Side-chain swaps in a minibinder against an SCP domain

The target is an SCP domain-containing protein from Euteleosteomorpha.

Target sequence: MATVVQIVLWAWIIKHSGVCSDSLPENTSKRFRIECLEEHNRARSTVDPPARDMLFMTWDEGLAITAAAWARNCLFEHNVDLKDVRRMHATFSSVGENLWAGSPASHFNVKSAIKGWVDEVHEYDFDQNSCSGVCGHYTQVVWASSYKVGCAVQLCPNGVERTSFASREGAIFVCNYATA

Starting binder sequence: MRVDMDVRNGNAYVRITDDDGRILLQELIRRAEQELARRGYRPLDDPAIYLSDGDYYTLEYRVVQ

Structure prediction before any mutation:
Amino acid sequence: MATVVQIVLWAWIIKHSGVCSDSLPENTSKRFRIECLEEHNRARSTVDPPARDMLFMTWDEGLAITAAAWARNCLFEHNVDLKDVRRMHATFSSVGENLWAGSPASHFNVKSAIKGWVDEVHEYDFDQNSCSGVCGHYTQVVWASSYKVGCAVQLCPNGVERTSFASREGAIFVCNYATA
Amino acid sequence: MRVDMDVRNGNAYVRITDDDGRILLQELIRRAEQELARRGYRPLDDPAIYLSDGDYYTLEYRVVQ
Repeated sequence: MATVVQIVLWAWIIKHSGVCSDSLPENTSKRFRIECLEEHNRARSTVDPPARDMLFMTWDEGLAITAAAWARNCLFEHNVDLKDVRRMHATFSSVGENLWAGSPASHFNVKSAIKGWVDEVHEYDFDQNSCSGVCGHYTQVVWASSYKVGCAVQLCPNGVERTSFASREGAIFVCNYATA
Repeated sequence: MRVDMDVRNGNAYVRITDDDGRILLQELIRRAEQELARRGYRPLDDPAIYLSDGDYYTLEYRVVQ
């Protein structure tokens, strides 16, 4: 009796665990942090024309914790608590945010997500400081006075709300920046 | 609505910018596959779908010509 129930429970757990664990990086892993930093700093180093005052971006654990906490909501909406930055981050005057969501979660890739934000450069007119389309993610990535970043990715087995794919298993990726 | 497409290494990346903000999944896929067909490609599988911060979807397809 107990052995049969335990076997069924383990089979059910194994079936669901395999989907969750193999496809997403660990938020606290060195590889995840390095990939996030490298892609941001790569974009910042290759802006055209070059920015004389571009700060080198480094990781902030507080921002990463904020990103992870927000990502757990599986909601494609900017973090409302960023309006009250001092409650969350005593040392920063403002905090920025970029969002990415996708389905299925197994297709998430840090480089691809950040490249999506950076590819907005084709919409940006540097001379007029304007965009022909959407380029707010690009401008946040390359904002010269932003020098801290923290990111997190979250599996959303019941979907990412406020997306067209909210009925499908997905993932949300959040990066927070200081000073925005 | 704008639809753009790039193909690399057997994958097609269809970018859909939707100014109205509430495109249904079925319509999103329909428009993307219409663009694949226009460009001479056929999808092998269901797409992966990505959304960056508010303004566009990307549908990634494995394709053949």

All structures and outcomes here are computed, and none has been checked by experiment.

The first variant carries L51H, in the binder's third strand. The starting design, which serves as the first parent, has no reliable docked position, so the leucine has no known partners. The swap is expected to reduce affinity. The variant's placement is also uncertain, and no contact explains the decline.

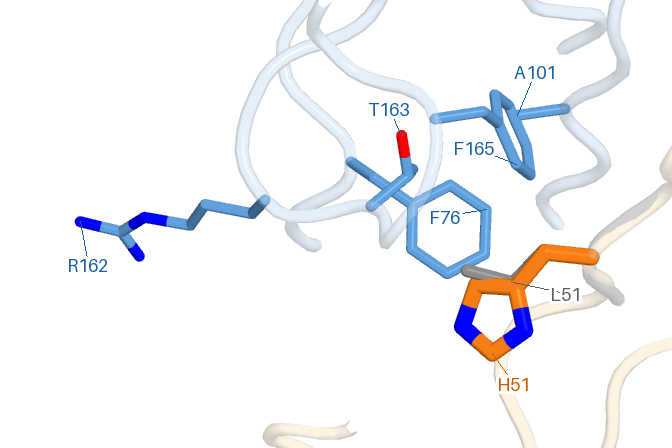
L51H near target F76, A101 and F165, with the old side chain in gray, the new one in orange and target residues in blue. These views use one predicted model apiece and draw its polar contacts as dashes; some don't hold up in repeat predictions, and the text doesn't count them.

Y50S trims the neighboring strand residue, whose partners are likewise unknown. Predicted affinity stays about level. The binder still lacks a settled position, so the result says little about the tyrosine.

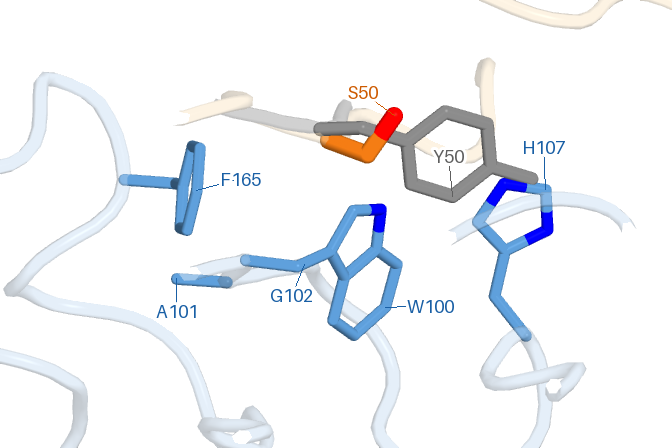
Y50S with target W100, G102 and H107.

R22E reverses the charge of a binder loop residue that also has no assignable contacts. This is expected to enhance affinity, and the variant becomes the parent. The binder can now be placed on the target, yet E22 makes no lasting contact. The benefit may be indirect, perhaps through overall charge.

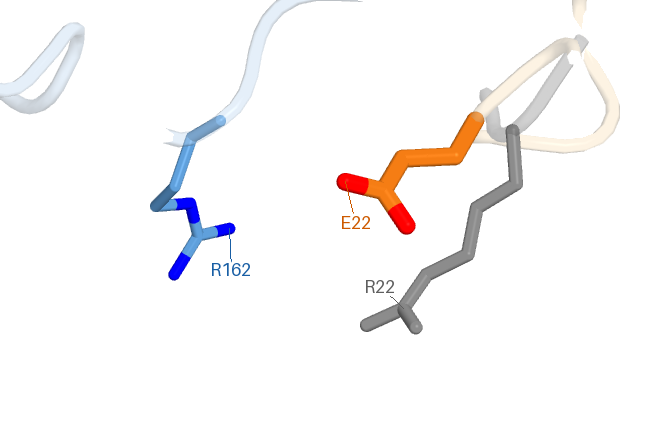
R22E with target R162.

S52T adds a methyl group to a loop serine that grazes target F76, L99, W100, G116, W117 and H137. Little change in affinity is expected, and the serine stays. The threonine rests against W117, while binder D55 leaves target V134, in what may be an even trade.

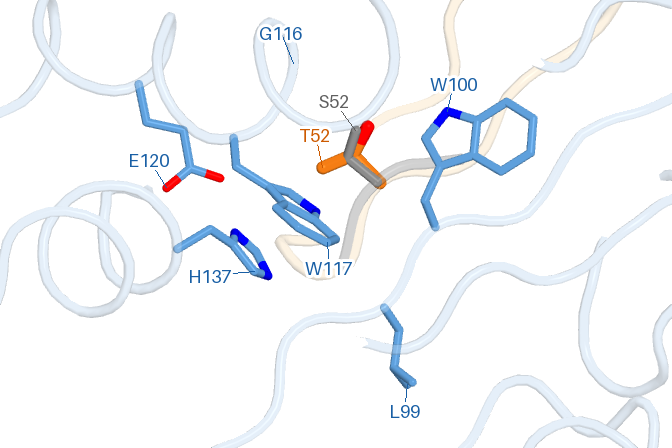
S52T with target W100, W117 and H137.

G54H gives a side chain to a position in the same loop that makes no consistent contact. A large enhancement of affinity is expected, and this variant is the new parent. The histidine lies against target F76, binder L51 and L25 meet target A101 and R168 respectively, and binder R15 forms a salt bridge with target E123. Binder D53 gives up hydrogen bonds to target H78 and the L99 backbone, and the backbone of binder P47 releases target R168. Ring-to-ring contact with F76 probably helps seat the binder in this adjusted position.

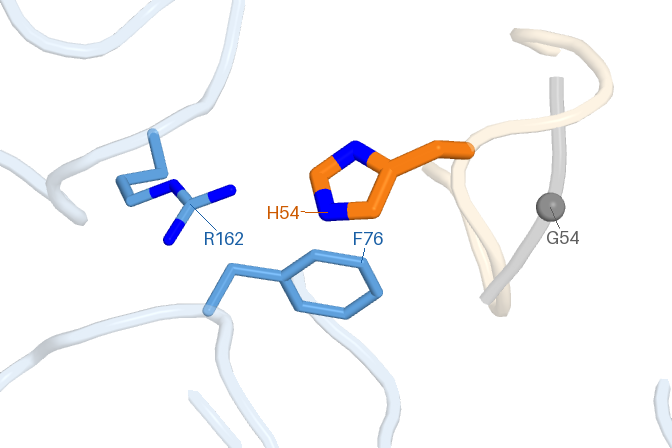
G54H with target F76 and R162, the old binder laid onto the new pose.

S52A removes the hydroxyl of binder S52, which in this parent hydrogen-bonds to target W117 while its backbone bonds to H137. The swap is expected to reduce affinity sharply. Alanine keeps the backbone bond and touches target G116, but the W117 bond is gone, and binder L51 separates from target A101 and T163. The hydroxyl likely anchors the loop, which would fit the earlier tolerance of threonine, another hydroxyl bearer.

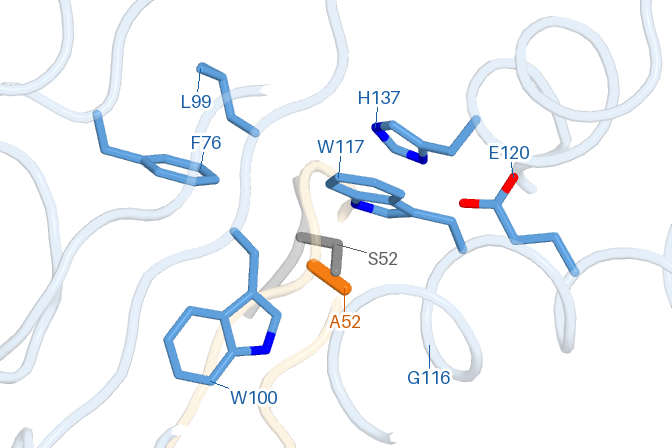
S52A with target G116, W117 and H137.

L24V shortens a binder loop residue that only brushes target S164. Affinity is predicted to be much the same, and the parent is retained. Valine brushes S164 too. Binder H54 gains a hydrogen bond to the target F76 backbone, and the R15 salt bridge to target E123 disappears, suggesting that the bridge is dispensable.

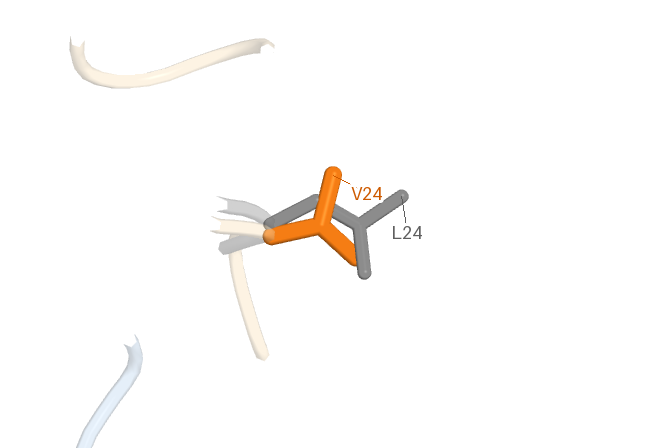
L24V, with no target residue close enough to be drawn.

D53E lengthens a binder loop aspartate that sits against target H137, near the like charge of E120. Affinity is expected to fall steeply. The glutamate hydrogen-bonds to H137 and binder P47 regains its backbone bond to target R168, but binder L51, S52 and H54 lose their respective links to target A101, W117 and F76. The extra methylene seems to displace the loop, costing more than the new bonds return.

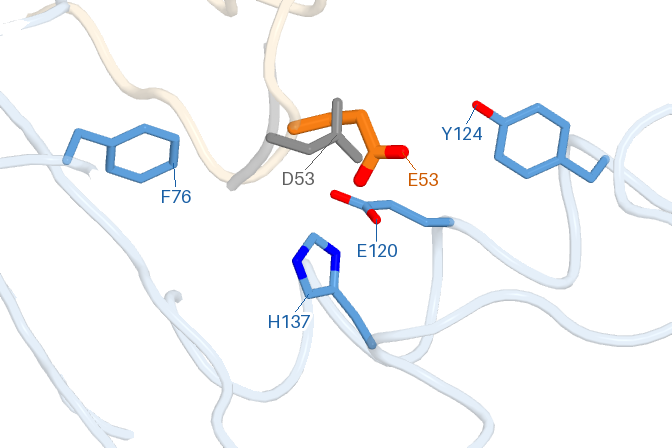
D53E with target F76, E120 and H137.

I23Y replaces a binder loop residue whose backbone hydrogen-bonds to target S164. No real shift in affinity is expected, so isoleucine remains. The tyrosine only skims S164, which suggests that the lost bond contributes little.

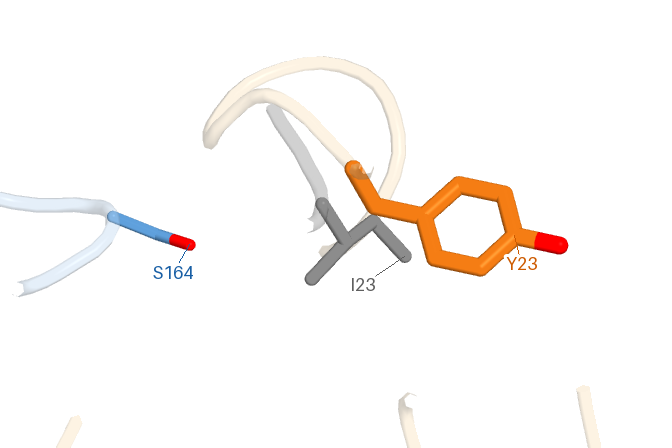
I23Y with target S164.

L51F enlarges a binder leucine that now nestles among target F76, A101, T163 and F165 and pairs with A101 backbone to backbone. This is expected to reduce affinity greatly. Phenylalanine keeps the pairing and the aromatic neighbors but loses side-chain contact with A101 and T163. Binder S52, H54 and E60 also part from target W117, F76 and H107, and new contacts with target R168 and F76 do not compensate. The site appears to need leucine's shape, consistent with the poor showing of histidine, another flat ring.

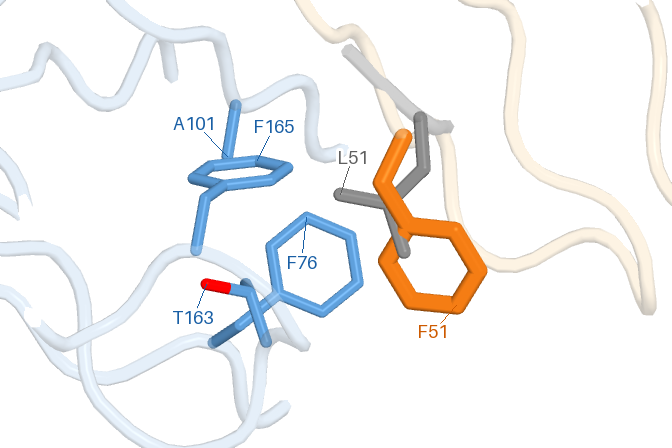
L51F with target F76, A101, T163 and F165.

A48F puts a ring on the binder's third strand, where alanine touches target H107. The swap is expected to enhance affinity and is carried into the parent. Phenylalanine spreads across target W100, G102, S103 and H107, while binder L25 and S52 settle against target S164 and H137. Binder Y50 and E60 lose contact with H107, and the R15 salt bridge goes. The ring probably covers surface that a methyl group left open.

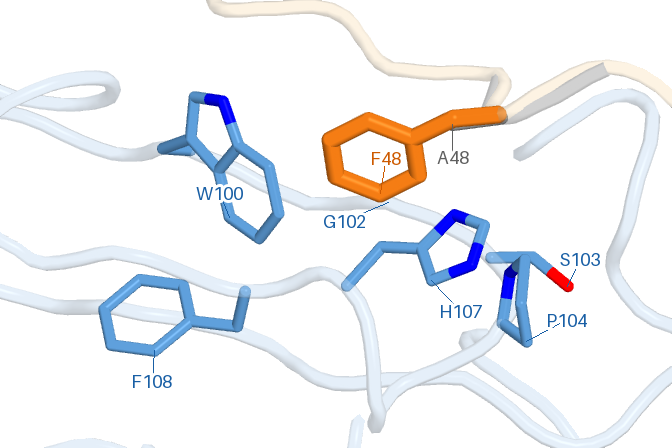
A48F with target W100, G102, S103 and H107, the old binder laid onto the new pose.

P47W alters the binder loop just before that strand, where proline lightly touches target S103, P104 and R168. A large drop in affinity is predicted. Tryptophan leans on R168 and binder I49 on S103, but binder L25 leaves target S164 and D53 leaves V134. Proline restricts backbone rotation, and it may be needed to align the strand.

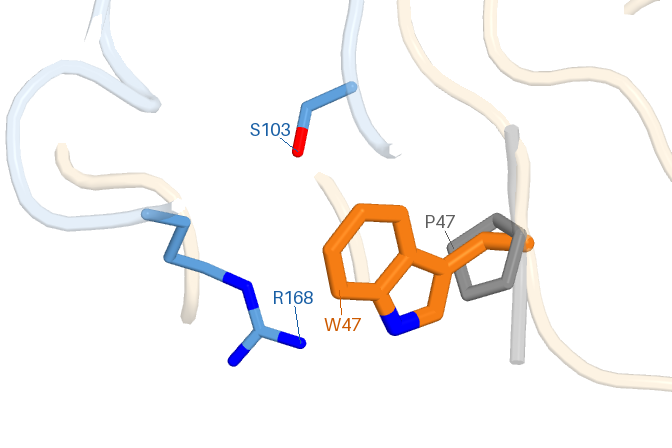
P47W with target S103 and R168.

D45T removes a charge from the same binder loop, at a residue with no persistent target partner. Expected affinity hardly moves, and the parent stands. Threonine finds no partner either, so the position seems peripheral.

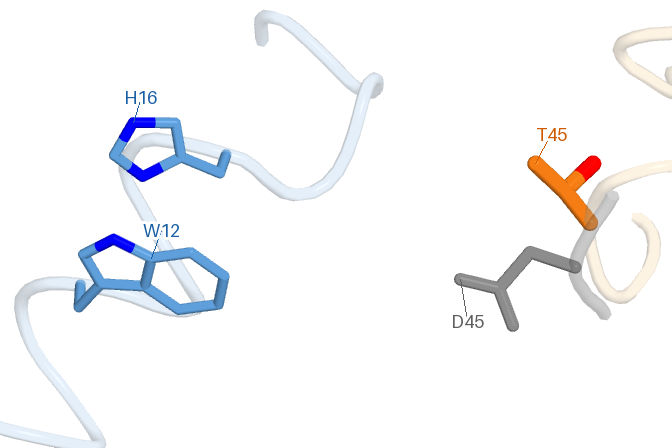
D45T with target W12 and H16.

I49W enlarges a binder strand residue that rests on target F165 and pairs with the S103 backbone. The swap is expected to reduce affinity substantially. Tryptophan keeps both interactions and also presses on target S103 and R168. Binder Y56 gains a hydrogen bond to target E120 and D53 moves away from that charge, but binder L25 loses target F165. The bulky indole may crowd L25 off the patch it shared with isoleucine.

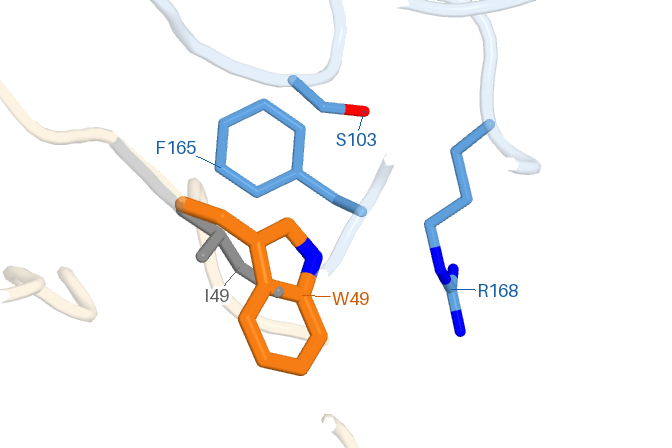
I49W with target S103, F165 and R168.

P47N puts a smaller, polar residue in place of the binder proline that skirts target S103, P104 and R168. A severe reduction in affinity is expected. The variant can no longer be docked reliably. Since two very different replacements both fare badly, the likely cause is the loss of proline's rigidity.

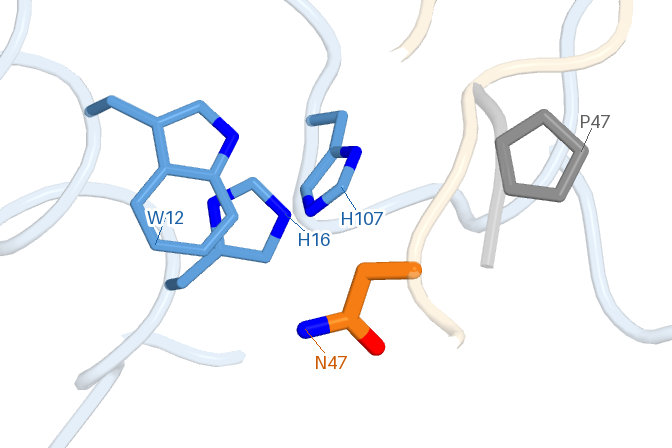
P47N with target W12, H16 and H107, the variant laid onto the earlier design's pose.

R62L makes a position in the binder's fourth strand hydrophobic, where arginine has no regular contact with the target. Predicted affinity is essentially unchanged, and arginine is kept. Leucine does not engage the target either.

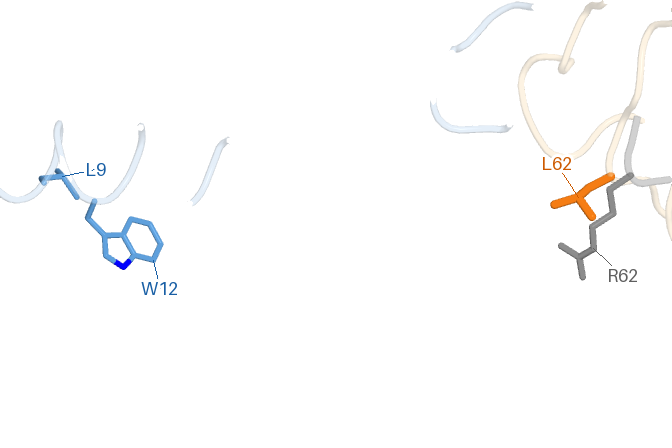
R62L with target L9 and W12.

R62F places an aromatic ring at the same unengaged binder position. This too is expected to leave affinity about where it was, and is not adopted. The ring finds no partner, so the position probably lies outside the interface. Binder D53 shifts away from target E120 with no evident benefit.

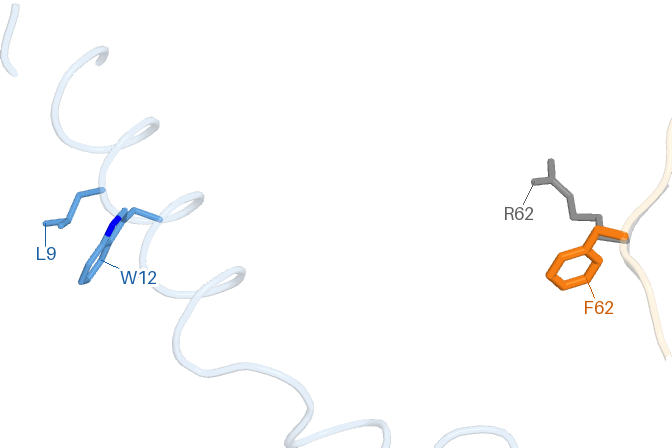
R62F with target L9 and W12.

The best design overall is R22E/G54H/A48F, with a confidently modelled interface and a predicted affinity far above that of the start.

Final binder sequence: MRVDMDVRNGNAYVRITDDDGEILLQELIRRAEQELARRGYRPLDDPFIYLSDHDYYTLEYRVVQ

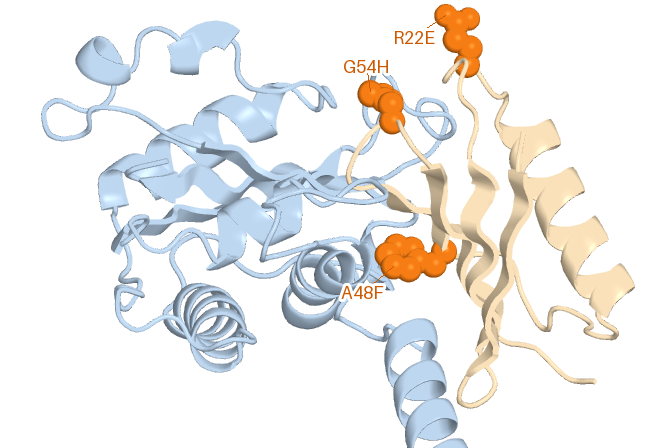
The final complex, with the target in pale blue, the binder in pale orange and the side chains that differ from the start as orange spheres.

For this target, the predictions favor a binder strand that pairs with the target backbone at A101 and S103, through binder positions 51 and 49. Both suit branched aliphatic side chains, leucine and isoleucine respectively, which share target F165 with binder L25 and Y57. Rings are favored where small residues leave surface uncovered: phenylalanine at binder 48, over target W100 and H107, and histidine at binder 54, against target F76 and R162.

At the strand's ends, the predictions favor proline at binder 47, a hydroxyl at 52 for target W117, and the short aspartate at 53 beside target H137, despite nearby E120. Glutamate is preferred to arginine at binder 22, for reasons the contacts do not show, while binder 23, 24, 45 and 62 tolerate the swaps tried. The changes to avoid are rings at binder 49 or 51, replacing the proline, removing the hydroxyl and lengthening the aspartate, since the contacts such swaps add tend to come at the expense of established ones.